The target was an Fe2OG dioxygenase domain-containing protein from Bacteroidota.

Target sequence: MNSFFSEDNWINWVDALSENHYVVIDNILPTEVLHDLKSSFDERVQEEQLRKAAIGTLNQKHVDRSIRGDEILWLDQNIADRRIRTFFDLADEIKQNLNRYCYLSLSGYEFHFAHYPVGTFYKRHLDQFQGRNNRLISMILYLNEDWKPEYGGQLHLFLEDGREETILPTFGRMVMFKSDVLEHEVMLTAHDRYSITGWMLYQPVGLGFLEAAPVH

Starting nanobody, numbered sequentially along the chain: QVQLQESGGGLVQAGGSLRLSCTVSGRTSSNYVMGWFRQAAGKGREFVAAMDWSFGTTYHTDSVKGRFTISKDSAKNTMYLQMNSLKPEDTAVYYCAHSDGGLRAVRPESWDNWGQGTQVTVSS

The predicted pose of the binder on its target:
Amino acid sequence: MNSFFSEDNWINWVDALSENHYVVIDNILPTEVLHDLKSSFDERVQEEQLRKAAIGTLNQKHVDRSIRGDEILWLDQNIADRRIRTFFDLADEIKQNLNRYCYLSLSGYEFHFAHYPVGTFYKRHLDQFQGRNNRLISMILYLNEDWKPEYGGQLHLFLEDGREETILPTFGRMVMFKSDVLEHEVMLTAHDRYSITGWMLYQPVGLGFLEAAPVH
Amino acid sequence: QVQLQESGGGLVQAGGSLRLSCTVSGRTSSNYVMGWFRQAAGKGREFVAAMDWSFGTTYHTDSVKGRFTISKDSAKNTMYLQMNSLKPEDTAVYYCAHSDGGLRAVRPESWDNWGQGTQVTVSS
Repeated sequence: MNSFFSEDNWINWVDALSENHYVVIDNILPTEVLHDLKSSFDERVQEEQLRKAAIGTLNQKHVDRSIRGDEILWLDQNIADRRIRTFFDLADEIKQNLNRYCYLSLSGYEFHFAHYPVGTFYKRHLDQFQGRNNRLISMILYLNEDWKPEYGGQLHLFLEDGREETILPTFGRMVMFKSDVLEHEVMLTAHDRYSITGWMLYQPVGLGFLEAAPVH
Repeated sequence: QVQLQESGGGLVQAGGSLRLSCTVSGRTSSNYVMGWFRQAAGKGREFVAAMDWSFGTTYHTDSVKGRFTISKDSAKNTMYLQMNSLKPEDTAVYYCAHSDGGLRAVRPESWDNWGQGTQVTVSS
């Protein structure tokens, strides 16, 4: 397996995650790879919209309720799309280094594309209490090109010492944070906001894999 | 409990302007969203605009974009809706709203507290 990052990078990031309960890593992947991920996302969104439109043509009530919302598209490691494979290679490296340096027993992960439509905001919450107890590390890779501060859509973290941190969803930025520690919210967005979002999992067994996603 | 009071409604001719005000009082969280809705006779409440109070991000529905502007004066705990180029279809009762835990600004269910409403009537 080719390493994306040096051991020194991983130690610094793991130290930040351990000490602050979150870490922000800019330019986590080459720009070309990030564009490929966004292209894959756009293609899948278009395919899903075409599927919904076909269903809506046959079911008028469903079309009226098919409103752009917090839409997610789960990613499968067995997908033939090479653009997605590169992201999973990175995820494997992250998992391995978290286990090595944080003494975690991570056995898997789950990721999805996420779209926050304009006018969306998400109340303060803690990820581990959103239906899955085995989610240990929350991870977000932002795919928003040319994001300006006035667009809003910040990830707002509530730290244990009472401080607050605000993170813009800029292109190629990865945020990792402890799912059971940091409450957070997503601030009102004036533009469509795209990411890959997911979790590193401890003992991902049983029926928990099928619990509700934030999109329907 | 957050309390909201609208003012500034009235009768205006098409093409005219009005500025609505919403005074906010009571206990609020540190981060919240304020918004304007309107309700024409016989219809449900329709989203007009929203603003993140702390960071100032604004979002306007397409039918008012470019004509209406949401803003605030933090020192007065007051939100405004500047309405320009008014049309008869803008005739409605306008409500201000507050949320510190929503999901979709366009949905009335995302809002925790509402004002009493102020009538705006746009004549031909």

All structures and outcomes described here were computed, and none was measured in an experiment.

Round 1 changed the nanobody's T to F at position 57 and S to K at position 110, and predicted binding was greatly reduced. T57, in CDR2, had rested against target G152 and A190, while S110, in CDR3, had only grazed target F121. The variant could not be placed reliably on the target, so its new contacts were unknown. A phenyl ring may have been too large for the threonine's spot, though the lysine could also have been responsible. The starting design remained the reference, the best design so far and the base for further changes.

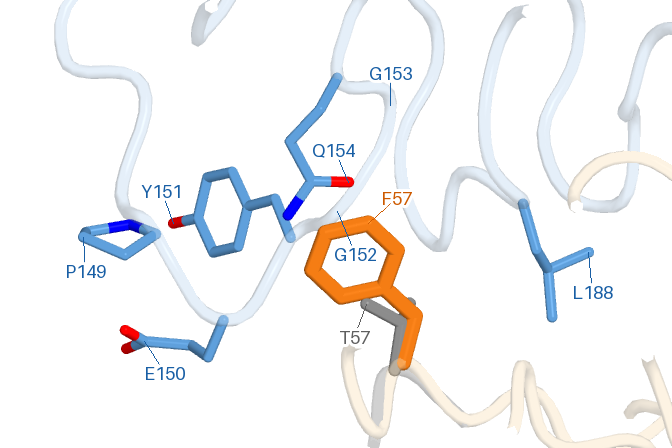
T to F at position 57, overlaid on the reference pose near target G152 and L188, with the old side chain gray, the new one orange and target residues blue. Each close-up shows one of several predicted models, with close polar atoms joined by dashes; the text follows the consensus of the predictions, so the two can differ.

Round 2 tried T to S at position 58 and S to G at position 110, giving a much poorer predicted binder. The original residues had only brushed target A190 and F121, respectively, yet no convincing complex emerged without them. Such faint contacts did not explain so large a loss.

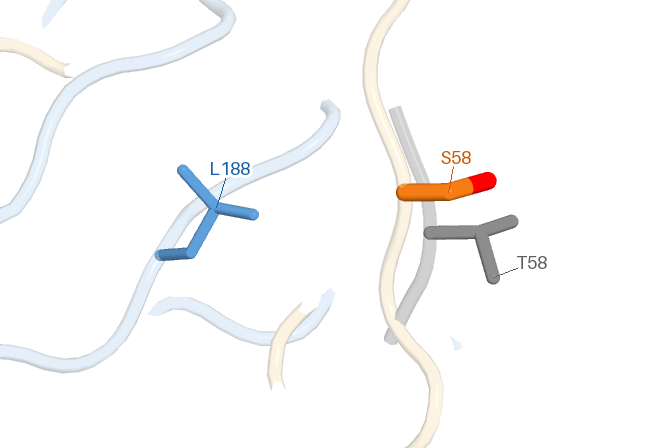
T to S at position 58, with target L188.

In round 3, D to Y at position 52 came with T to F at position 57, and the modelled interaction got far weaker. D52, in CDR2, had lain against target L188, and the variant had no dependable binding pose. Two new aromatic rings may have crowded this loop against the target, but neither change was tested alone.

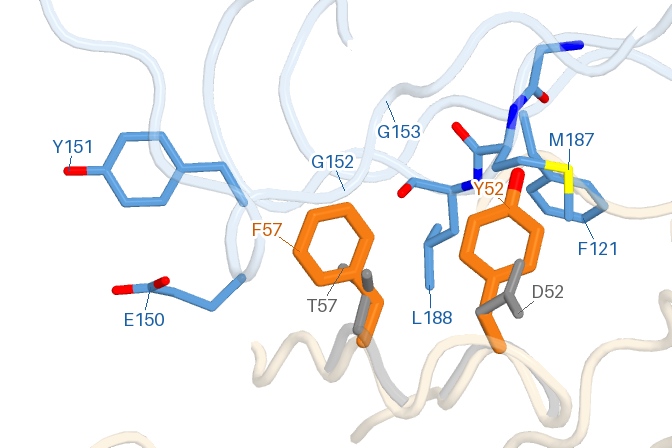
D to Y at position 52 and T to F at position 57, overlaid on the reference pose near target G152, M187 and L188.

Round 4 combined Y to K at position 59 with L to M at position 103, a pair predicted to be very harmful. Binder Y59 had covered target V118 and G119. L103, in CDR3, had leaned on target Y122 and shared a backbone-to-backbone hydrogen bond with target F121. The variant's placement was uncertain. Trading an aromatic face for a flexible, charged chain beside a valine was one plausible cause, although the methionine could not be cleared.

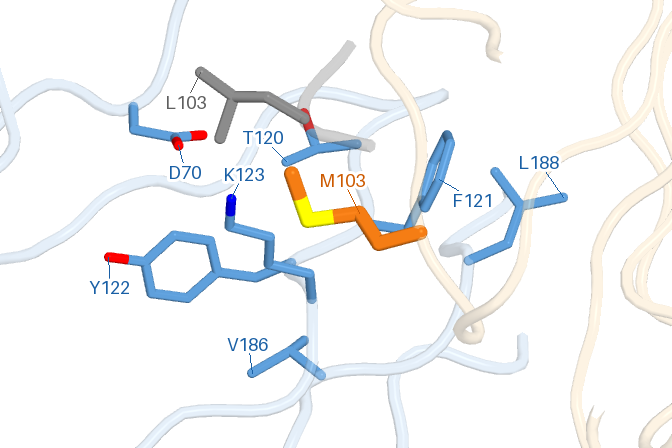
L to M at position 103, overlaid on the reference pose near target F121 and Y122.

Round 5 changed L to N at position 103 and W to Y at position 111, and predicted binding was improved. N103 kept the leucine's contacts with target F121 and Y122, while also settling against target R68 and hydrogen bonding to the backbone of I67 and R68. An amide can pair with exposed backbone groups as leucine cannot, which made this the likelier source of the gain, though it was not isolated. Neither residue at position 111 touched the target consistently, and binder V33 lost its contact with target L188. This variant became the reference.

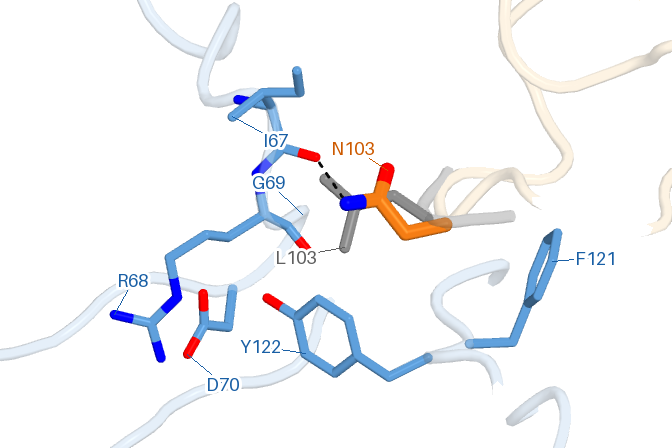
L to N at position 103, with target I67, R68, F121 and Y122.

Round 6 made a single change, S to L at position 54, which left predicted binding essentially unchanged. The CDR2 serine had made no lasting contact, whereas the leucine reached target M187. The two hydrophobic side chains were a natural match, but the extra contact brought no clear benefit, and the change was not kept.

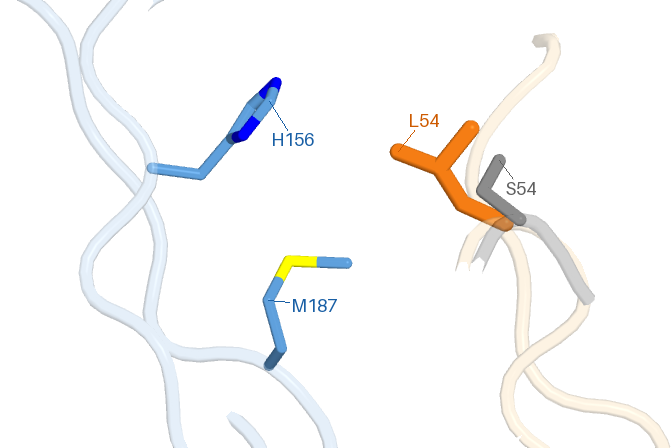
S to L at position 54, with target H156 and M187.

Round 7 paired V to A at position 33 with F to Y at position 55 and was expected to reduce affinity sharply. V33, in CDR1, had touched target F121, and binder F55 had sat against target H156, T166 and M187. No trustworthy pose remained. Alanine may have been too short to reach the target's ring, or the added hydroxyl may have fitted badly.

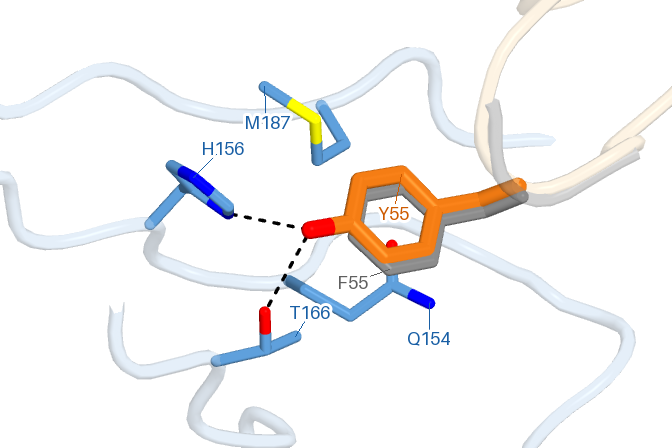
F to Y at position 55, with target Q154, H156, T166 and M187.

In round 8, G to I at position 102 and N to L at position 103 made the modelled interaction much weaker. Binder G102 had skimmed target F121 and K123, and the variant could not be positioned with confidence. Restoring leucine removed the amide that reached the target backbone. Still, the starting design had formed a modelled complex with that leucine, so a branched residue in place of the flexible glycine probably added to the damage.

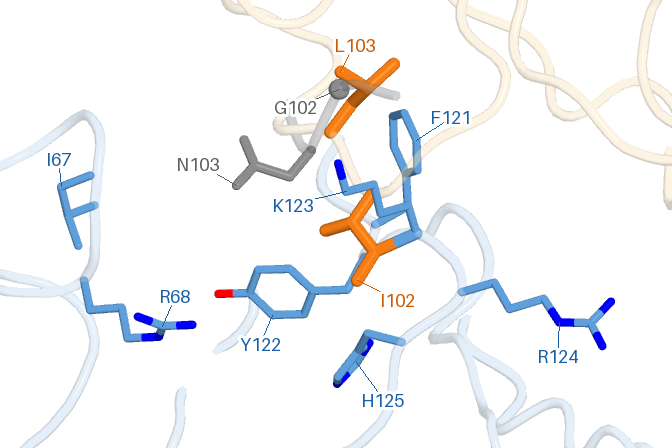
G to I at position 102 and N to L at position 103, with target I67, R68, F121 and K123.

Round 9 tested G to L at position 101 alone, and it was predicted to be strongly harmful. This CDR3 glycine had made only glancing contact with target K123, but the leucine variant yielded no credible complex. The loop may have needed the lack of bulk or the unusual backbone angles that glycine allows.

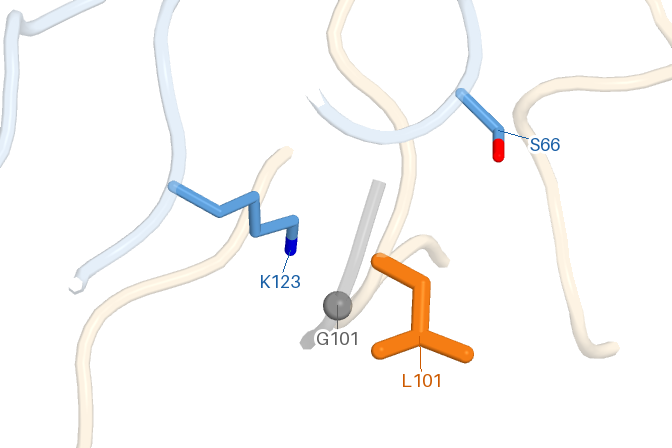
G to L at position 101, with target S66 and K123.

Round 10 introduced V to M at position 33 and N to W at position 103, producing a far poorer predicted binder. There was no reliable pose to inspect. Both changes added bulk near target F121, and tryptophan was unlikely to reproduce the asparagine's hydrogen bonds to target I67 and R68.

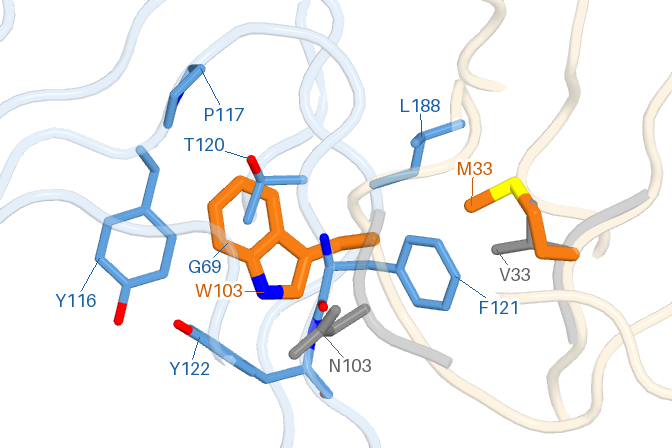
V to M at position 33 and N to W at position 103, overlaid on the reference pose near target F121, Y122 and L188.

Round 11 brought back S to L at position 54, now with V to S at position 106, and the pair was expected to enhance affinity. L54 again met target M187, while position 106, in CDR3, had no steady contact before or after. Elsewhere, binder F55 gained a contact with target Q154, and binder R104 formed a salt bridge with target E71. Since the leucine alone had made little difference, the serine seemed to matter, by itself or in combination, perhaps by shifting how CDR3 sat. Both changes entered the reference.

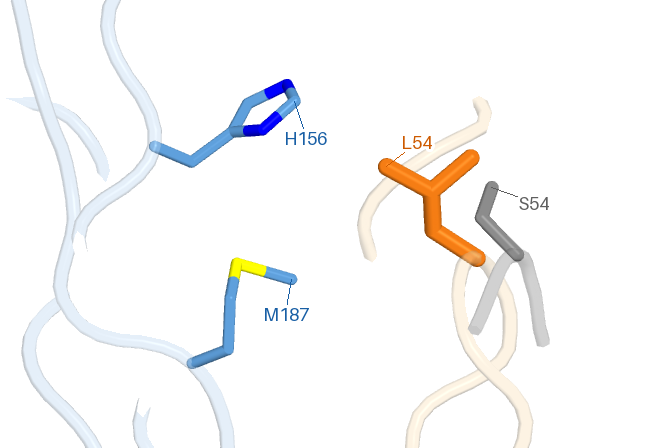
S to L at position 54, shown beside target H156 and M187.

Round 12 changed F to G at position 55, and the modelled interaction got stronger. The ring had contacted target Q154, H156, T166 and M187, whereas the glycine hardly reached M187. Other binder residues gained, however: S30 hydrogen bonded to target E164, D52 met target M187, and T57 hydrogen bonded to the backbone of target G152. The salt bridge from binder R104 to target E71 was lost. Removing the ring may have let CDR2 turn more easily and seat its neighbours better. The glycine was carried forward in the new reference.

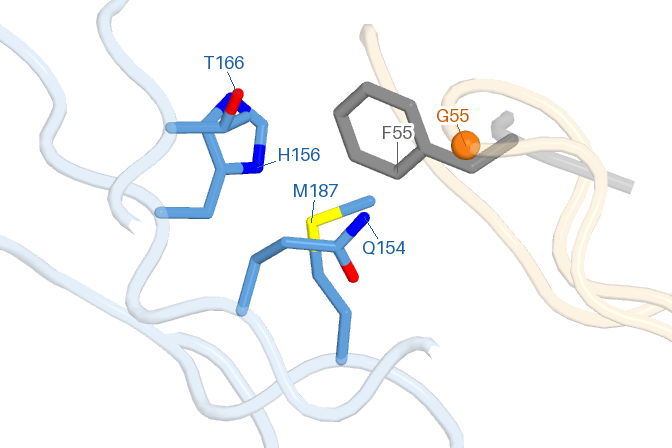
F to G at position 55, with target Q154, H156, T166 and M187.

In round 13, R to P at position 104 greatly reduced predicted binding. The arginine had rested on target T120, and the proline variant had no well-defined placement. Proline restricts the backbone, so it may have distorted the stretch where binder residues 103 and 105 hydrogen bonded to the target's main chain.

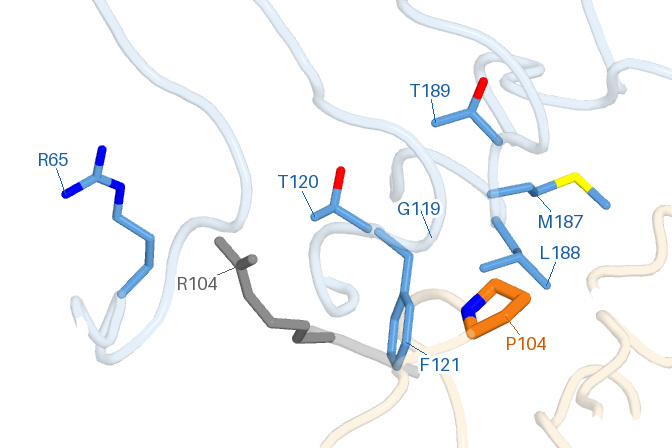
R to P at position 104, overlaid on the reference pose near target G119, T120 and F121.

Round 14 combined T to R at position 57 with G to K at position 101, giving a much poorer predicted binder. Binder T57 had hydrogen bonded to the backbone of target E150 and G152 while nestling against Y151, G152 and A190. Binder G101 had just grazed target K123. No dependable complex was found. Long, charged side chains probably suited neither spot, in keeping with the earlier losses when these positions were enlarged.

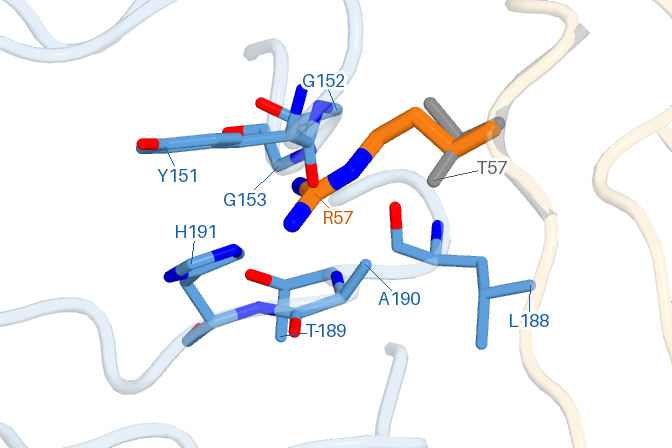
T to R at position 57, overlaid on the reference pose near target Y151, G152 and A190.

Round 15 changed N to Q at position 31 and D to E at position 52, which was expected to reduce affinity substantially. N31, in CDR1, had hydrogen bonded to target E185, and binder D52 had lain against target M187 and L188. The new contacts could not be established. Each change kept the functional group and added one methylene, suggesting that length mattered at one or both positions.

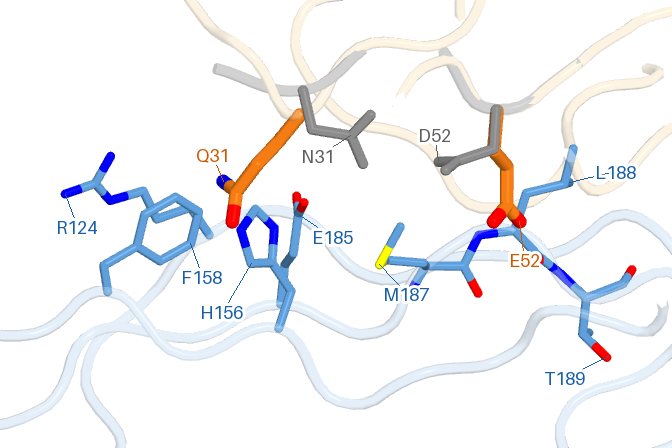
N to Q at position 31 and D to E at position 52, overlaid on the reference pose near target E185, M187 and L188.

The best design overall came from round 12 and was a far better predicted binder than the start, with a confidently modelled interface. It carried S to L at position 54, F to G at position 55, L to N at position 103, V to S at position 106 and W to Y at position 111.

Final sequence: QVQLQESGGGLVQAGGSLRLSCTVSGRTSSNYVMGWFRQAAGKGREFVAAMDWLGGTTYHTDSVKGRFTISKDSAKNTMYLQMNSLKPEDTAVYYCAHSDGGNRASRPESYDNWGQGTQVTVSS

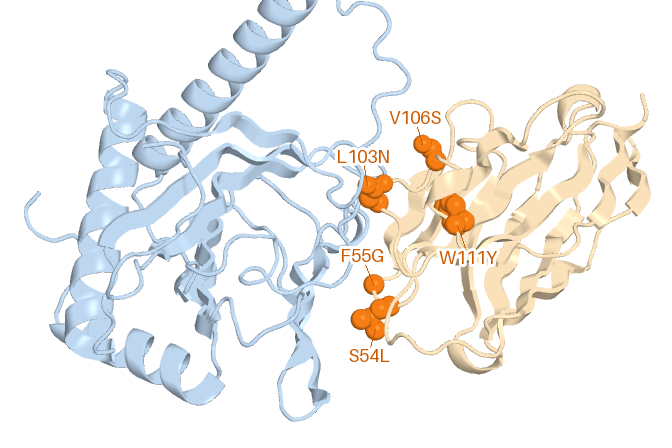
The whole final complex, with the target pale blue, the binder pale orange and side chains that differ from the start as orange spheres.

Against this target, the predictions favored a CDR3 that paired backbone to backbone, through N103 with target F121 and A105 with target G119. A compact amide at 103 looked preferable to a hydrophobic side chain. Nearby, binder R104 rested on target T120, and binder R107 formed a salt bridge with target D64. Serine at 106 and tyrosine at 111 accompanied predicted gains without steady contacts of their own.

In CDR2, the predictions favored glycine at 55, with D52 and L54 against target M187, a small hydrogen-bonding T57 at the backbone of target E150 and G152, and aromatic Y59 over target V118. CDR1 supplied the short, polar S30 and N31 for target E164 and E185, and the hydrophobic V33 for target F121.

The clearest things to avoid were leucine in place of glycine at 101 and proline at 104, each predicted to be very harmful alone. Larger residues at 31, 52, 57 and 102, and replacements at 33, 58, 59 and 110, also fared badly, but only in paired changes, so those warnings were less certain.